Interviewer: A lone tryptophan sits on a helix, between leucines and charged residues, in our target, a putative transcriptional regulator from Phaeobacter.

The target sequence is: MAHPVDIHVGKQIRKLRWLAEMTQAQLGEAVGVKFQQIQKYETAANRVSASRLDEIARVLGASVLSFFPEDSADGAHEFTADEINLIRAYRQTTDTGRQSLTNIANSVCRNLPVAIAAE

The starting binder, a nanobody, is: QVQLVESGGGLVQAGGSLRLSCAASGFPFSISVMGWYRQAPGKQRELVAAIIAPGRTYYGDSVKGRFTISRGNAKNTVYLQMNSLSVEDTAVYYCARLEILLRGGRVIYIPLYWGQGTQVTVSS

Here is the predicted structure of the unmutated complex.
């Protein structure tokens, strides 16, 4: 019986495999299973163990977080209410205010990885 | 254990060219998303170029038309060809492997693995 999370995992494996331009056979070879097993994972006919899921993520160059449903909308392309308030304040303040906000942000932040959002 | 080793940096006169190389190991290189970043003194690290898939590349606005990212899968190496260099291109250049994150139907590329960097200095 397919659990909703297992269905989600299967869909994400398929999307990630598609992005990597790999066939089910190629993915199966990379992780040491036959393509029929990959097909069963993608359709949630078989559950994927945590260790297998980590291996699939590594092969596909993806965060294992990709396999888990969100509790709420992740705001990678959306801003949270707090982020919107900061943007609004930045746009509505004086040149001196914008410099002050920028200085505060730089002083409290460490270098963060730069992300590229696709779409 | 992902390893990324940059080479090819150095001193070059304005208008000149350099080719950076990044030797990669410890992961399936041919399907990985790779990028070049740079950090000038006092500035944040910025994306220079990324190669997501064959024929799918991205370039920062300041380098479009001058820089070309490419990959040699047989040598597990990603390249950055830098032409028409100016003093504003002076920075430490970092090779990165980008990890794919799928969230809410969005595809996000996160540079989680870095090389040590190679210095590029452009003199006028």
């Amino acid at each position: 019986m397919a659990h909703p999370v297992d269905i989600h995992v299967g869909k994400q494996i398929r999307k990630l495999r598609w992005l990597a331009e790999m066939t089910q056979a190629q993915l199966g070879e990379a992780v040491g299973v036959k393509f029929q097993q990959i097909q069963k994972y993608e359709t949630a006919a078989n559950r994927v163990s945590a260790s297998r899921l980590d291996e699939i993520a590594r092969v596909l160059g993806a965060s294992v977080l990709s396999f888990f449903p969100e509790d709420s909308a992740d705001g990678a392309h959306e801003f949270t209410a707090d982020e919107i308030n900061l943007i609004r304040a930045y746009r509505q303040t004086t040149d001196t205010g914008r410099q002050s906000l920028t200085n505060i942000a730089n002083s409290v932040c460490r270098n963060l990885p730069v992300a590229i959002a696709a779409e | 254990q992902v390893q990324l080793v940059e080479s090819g940096g150095g001193l070059v006169q304005a208008g000149g060219s350099l080719r950076l190389s990044c030797a990669a190991s410890g992961f399936p290189f041919s399907i990985s998303v790779m990028g070049w970043y740079r950090q000038a003194p006092g500035k944040q690290r910025e994306l220079v170029a990324a190669i997501i898939a064959p024929g799918r590349t991205y370039y920062g606005d300041s380098v479009k038309g001058r820089f070309t990212i490419s990959r040699g899968n047989a040598k597990n190496t990603v390249y950055l060809q830098m032409n028409s260099l100016s003093v504003e291109d002076t920075a430490v250049y970092y090779c990165a492997r980008l990890e794919i994150l799928l969230r809410g139907g969005r595809v996000i590329y996160i540079p989680l693995y870095w090389g040590q960097g190679t210095q590029v200095t452009v003199s006028s």

Numbering is sequential along each chain, without an antibody scheme. What kind of evidence do we have?

Designer: Every structure is modelled, and every statement about binding is a prediction drawn from that model, not a measurement. Each design is compared with the template, the best design so far. That is initially the starting nanobody, which has no reliable placement on the target.

Interviewer: What happens with I31E in the binder's CDR1 loop and I100L in CDR3?

Designer: Computed binding goes down. Neither the template nor this design docks convincingly, so contacts cannot explain the drop. Both replacements are discarded.

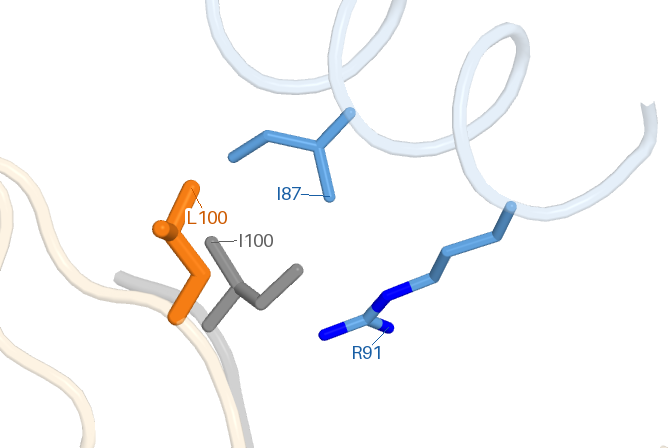
I100L near target I87 and R91, with the old binder laid onto the new pose, the old side chain gray, the new one orange and target residues blue. The close-ups each come from a single predicted structure, whose polar contacts are dashed; the description keeps to bonds found in a majority of the models.

Interviewer: And G55R in CDR2 with R103S in CDR3?

Designer: Computed binding goes up, and this becomes the template. A credible pose appears, with binder R55 forming a salt bridge to target E21, and binder S103 hydrogen bonding to target E70 and the backbone of F79. A positive charge and a small hydroxyl both suit acidic partners, but the replacements arrive together, so neither earns the credit alone.

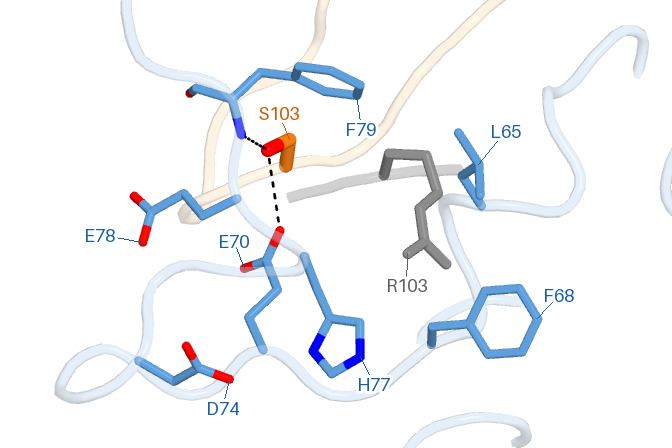
R103S among target residues including E70, E78 and F79.

Interviewer: What about R55K together with L101M in CDR3?

Designer: Computed binding goes down sharply, so the template stays. R55 had its salt bridge, and binder L101 lay against target L65 and F79; now the nanobody has no dependable placement. Keeping the charge at one position and the hydrophobic character at the other is evidently not enough, though either replacement could be responsible.

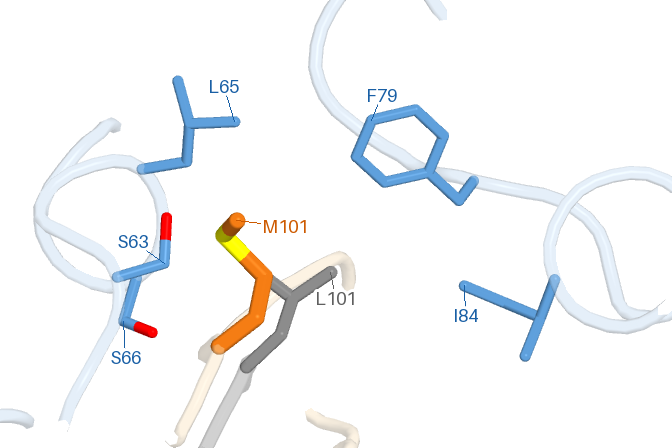
L101M laid onto the earlier pose, near target S63, L65 and F79.

Interviewer: How does A53S in CDR2 fare?

Designer: Computed binding is essentially unchanged. The alanine rests against target E21, whereas the serine hydrogen bonds to it and the pose shifts. The new bond brings no net benefit, so A53 stays.

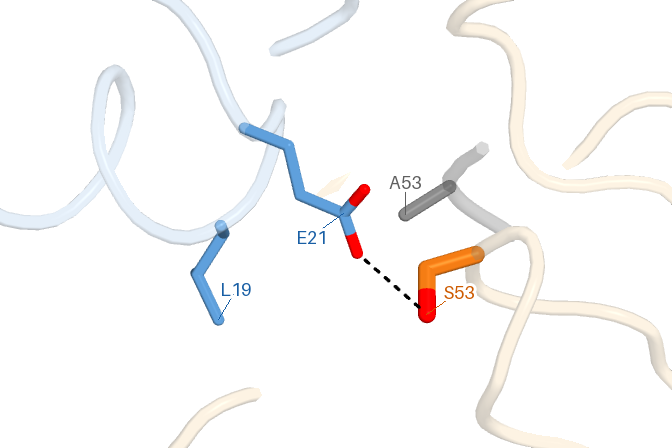
A53S beside target L19 and E21.

Interviewer: What does I31T do in CDR1?

Designer: It sends computed binding up and joins the template. Threonine keeps isoleucine's contacts with target M22 and V59 and adds a hydrogen bond to the V59 backbone. Binder A53 also gains contact with target A20. A branched side chain bearing a hydroxyl seems to suit this spot, where backbone is accessible beside hydrophobic groups.

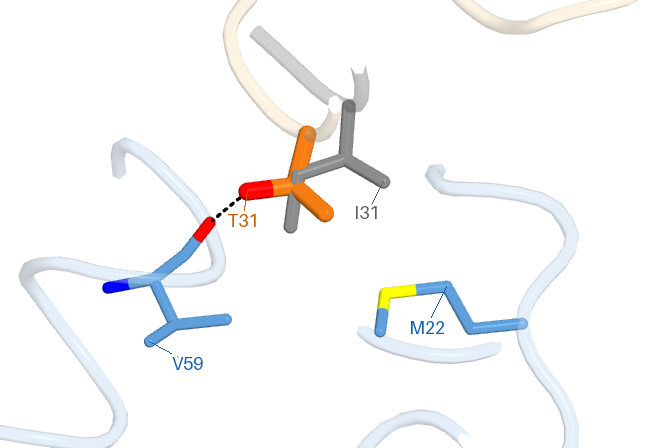
I31T with target M22 and V59.

Interviewer: Suppose CDR3 takes L101V and R106L.

Designer: Computed binding goes down, and neither is kept. Binder L101 nestles against target S63, L65 and F79, but the shorter valine only grazes S63 and S66. Binder R106 hydrogen bonds to the backbone of target F79, while leucine finds no lasting partner. The pose shifts too, and either loss might matter.

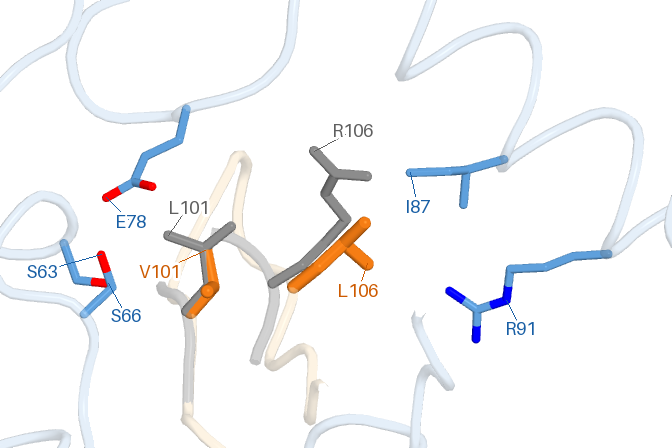
L101V and R106L near target S63, S66 and E78, with the old binder laid onto the new pose.

Interviewer: And T31V?

Designer: Down goes computed binding, so T31 stays. Valine has nearly threonine's shape without the hydroxyl. It still touches target M22 but loses both the packing and the hydrogen bond at V59, and binder A53 parts from target A20. That points to the hydroxyl as the useful feature in this pose.

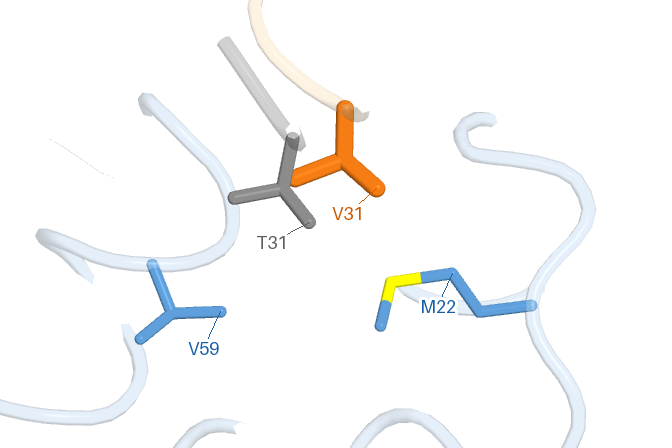
T31V with target M22 and V59.

Interviewer: What comes of A53L?

Designer: Computed binding goes down, and the template keeps alanine. Leucine contacts target L19 and A20 instead of A20 and E21, and the pose moves. Binder Y109 gains target I116, but binder T31 loses target M22, and the R55 backbone loses its bond to target E21. The added bulk probably displaces its neighbours.

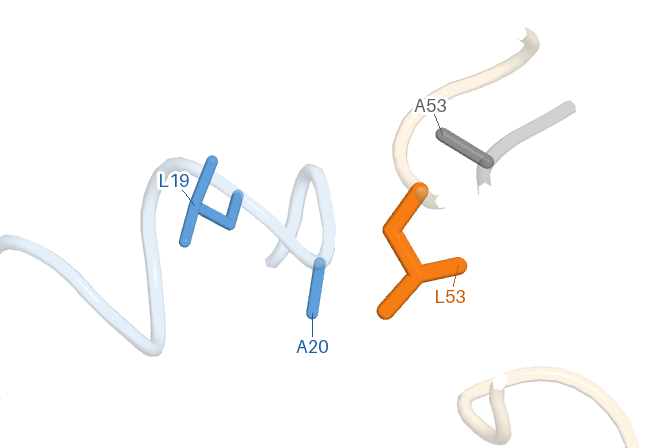
A53L beside target L19 and A20, with the old binder laid onto the new pose.

Interviewer: How about G104E and P111R, both in CDR3?

Designer: Computed binding goes down a long way, and both are dropped. In the template, the backbones of G104 and P111 hydrogen bond to target E70 and R91 respectively; afterwards no trustworthy pose remains. Glycine permits unusual turns and proline restricts the chain, so losing either may disturb the loop's shape.

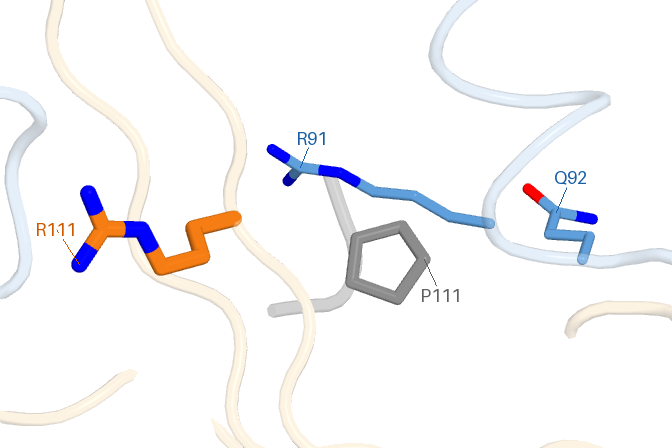
P111R laid onto the earlier pose, near target R91 and Q92.

Interviewer: What follows from Y109L in CDR3?

Designer: Computed binding goes up, giving a new template. The local contacts don't explain it, since the Y109 backbone bonds to target R88 and leucine has no consistent partner. The pose shifts, however: binder I52 meets target L19, and binder R56 lies against target W18 and bonds to its backbone. These CDR2 gains may outweigh the losses, as binder T31 gives up target M22 and its bond to V59, and binder P54 leaves target E21.

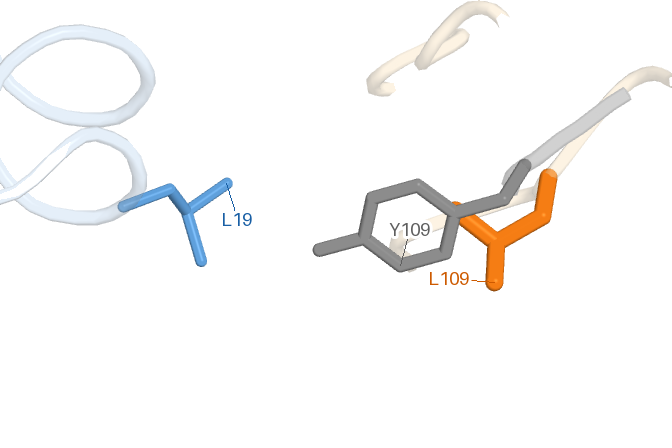
Y109L with target L19.

Interviewer: And R56F in CDR2 with I108M in CDR3?

Designer: Computed binding goes down steeply, so the template stands. R56 lies along target W18 and L19 and hydrogen bonds to their backbones. Phenylalanine keeps the L19 contact and a main-chain bond to target E21, but its ring cannot donate those other bonds. In the shifted pose, binder I52 loses L19, while M108, unlike isoleucine, reaches target P113, V114 and A115. Losing arginine is a plausible cause, though it is not isolated.

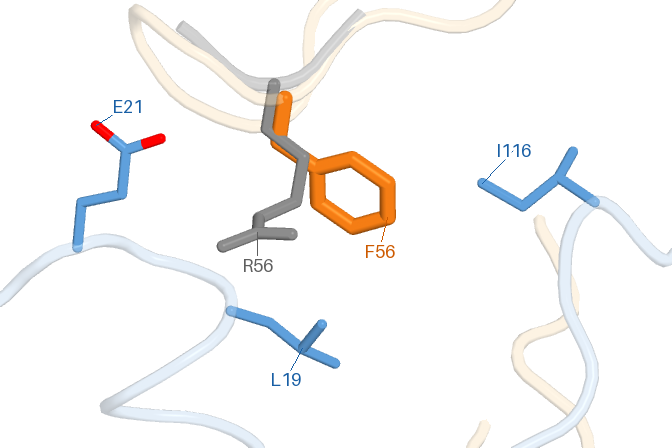
R56F near target L19, E21 and I116, with the old binder laid onto the new pose.

Interviewer: What do L102Y and V107I do in CDR3?

Designer: They take computed binding down and are set aside. Tyrosine retains leucine's contacts with target Q12, K15, L16 and S66 and adds L19. Isoleucine retains valine's contact with target L19 and adds I116 and A118. Binder P54 regains target E21, but I52 loses target L19 and R56 loses its bond to target W18. The larger side chains may crowd CDR2 away, despite making more contacts themselves.

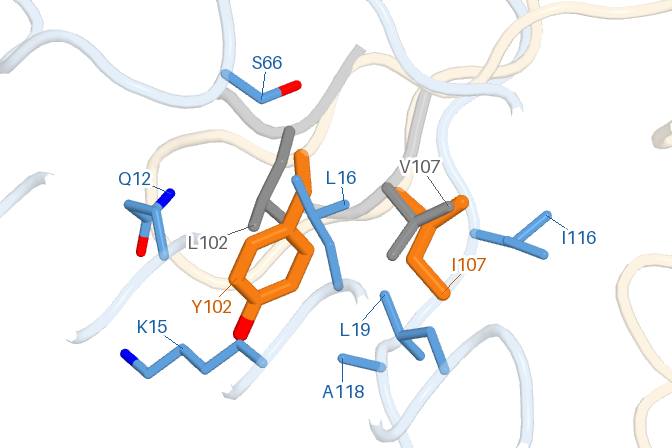
L102Y and V107I near target Q12, L16, L19 and I116, with the old binder laid onto the new pose.

Interviewer: Consider T31A with R56G.

Designer: Computed binding goes down heavily, and neither is adopted. Position 31 only brushes the target before and after, whereas glycine gives up arginine's hold on target W18, L19 and E21. The pose moves, bringing binder V33 to target G61, and I52 and P54 to target A20, while binder A53 and R55 lose their contacts. The missing arginine looks the likelier cause, but T31A may contribute.

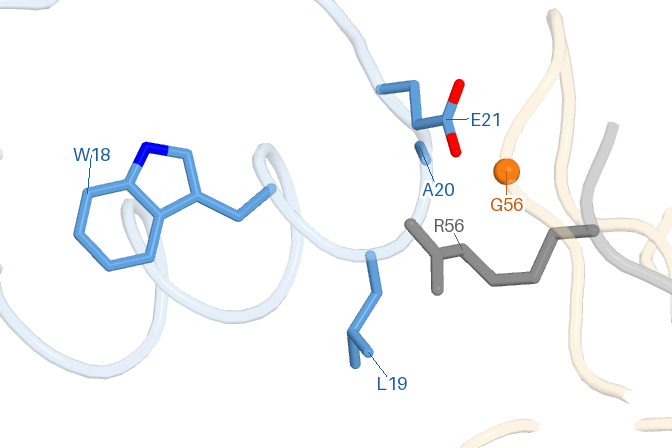
R56G with target W18, L19, A20 and E21.

Interviewer: And L101W on its own?

Designer: Computed binding goes down by a large margin, so leucine stays. It sits against target L65 and S66, while tryptophan sits against S63 and L65 in a shifted pose. Next door, binder L102 loses both its packing and its backbone bond with target Q12. The big ring apparently pushes the loop out of place.

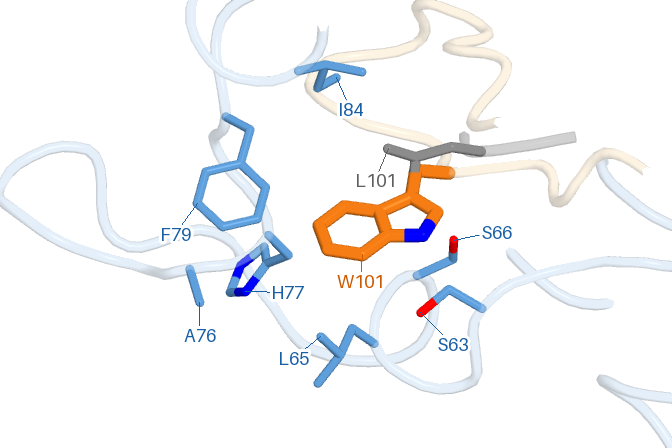
L101W among target residues including S63, L65, S66 and F79.

Interviewer: How does A53S behave in the present template?

Designer: Computed binding holds about level. Serine keeps alanine's contacts with target A20 and E21 and hydrogen bonds to E21 and the L19 backbone. But binder R56 loses its bonds to those same partners, and S103 loses its bond to target E70. It looks like an even trade, and alanine remains.

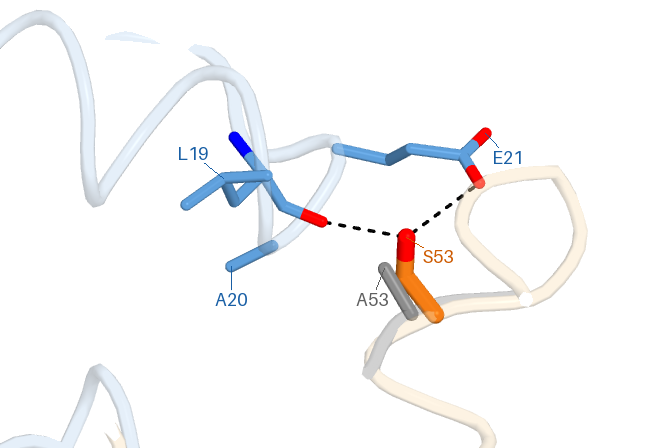
A53S with target L19, A20 and E21, the old binder laid onto the new pose.

Interviewer: What about R55N?

Designer: There is little change in computed binding, and R55 is retained. In this template it bonds to target E21 through its own backbone, which asparagine also does while leaning against E21. The positive charge seems dispensable in this pose.

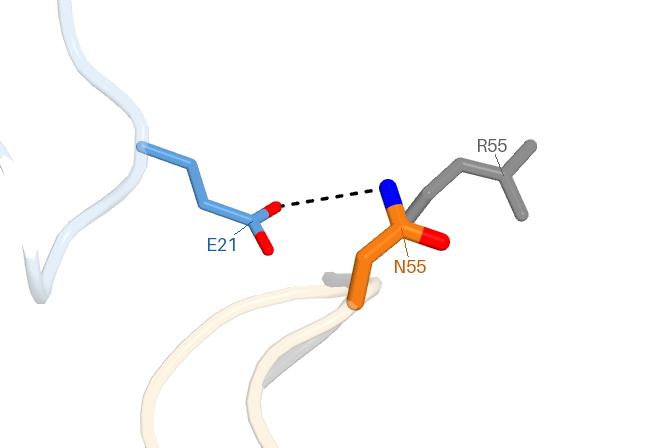
R55N beside target E21, with the old binder laid onto the new pose.

Interviewer: And E99Q in CDR3?

Designer: Computed binding stays much the same. Both side chains lie against target A62 and S63, and glutamine adds a hydrogen bond to target R88. Their shared shape may matter more than charge. The template keeps E99.

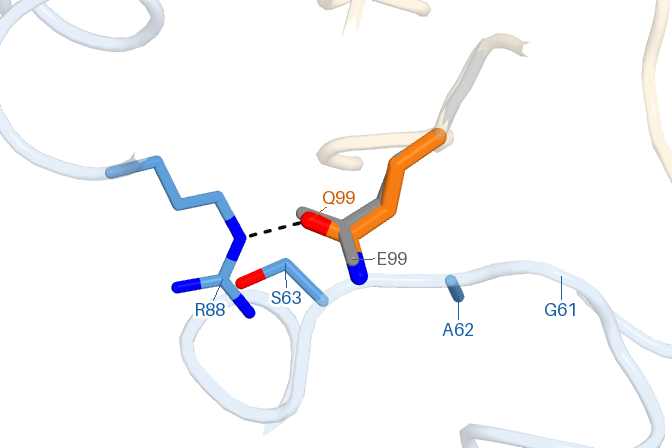
E99Q near target A62, S63 and R88, with the old binder laid onto the new pose.

Interviewer: What is the result of S103T?

Designer: Computed binding hardly moves, so serine stays. Either hydroxyl can bond to target E70, and threonine's extra methyl appears to be tolerated without adding anything.

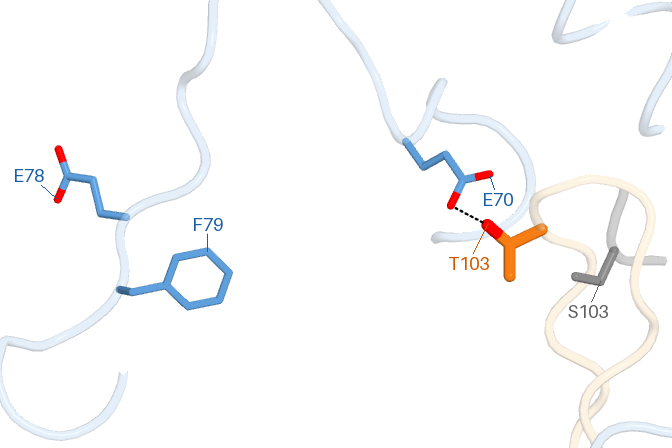
S103T with target E70, E78 and F79.

Interviewer: Which design comes out best overall?

Designer: The one carrying I31T, G55R, R103S and Y109L. Its computed binding is far above the start's, although the predicted interface is only moderately confident.

Its sequence is: QVQLVESGGGLVQAGGSLRLSCAASGFPFSTSVMGWYRQAPGKQRELVAAIIAPRRTYYGDSVKGRFTISRGNAKNTVYLQMNSLSVEDTAVYYCARLEILLSGGRVILIPLYWGQGTQVTVSS

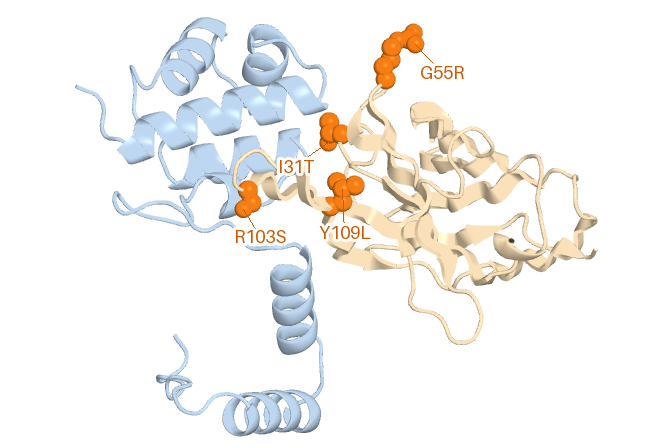
The final complex, with the target pale blue, the binder pale orange and side chains that differ from the start as orange spheres.

Interviewer: So what does this target want from a binder?

Designer: The predictions favor an interface carried by CDR2 and CDR3. CDR2 covers the target from W18 to E21, with hydrophobic I52 on L19 and a small residue, alanine or serine, at binder position 53. Arginine seems preferred at 56, where it can both lie along the tryptophan and bond to backbone, though that evidence comes from paired replacements. Position 55 bonds through its backbone and accepts arginine or asparagine.

In CDR3, I100 touches target L16 and A62 and pairs with the backbone of G61 and S63. The models favor moderately sized hydrophobic residues nearby: L101 on target L65 and S66, L102 on target Q12, K15 and L16, and V107 on target L19. A small hydroxyl at binder position 103 suits target E70, and position 99 takes glutamate or glutamine. Threonine at 31 is favored on the strength of an earlier pose, and leucine at 109 seems to help indirectly.

The predictions argue against extra bulk at 53 or 101 and, less certainly, against enlarging 102 and 107 together or replacing G104 and P111 together. They give little reward for a new contact that costs a neighbour its own.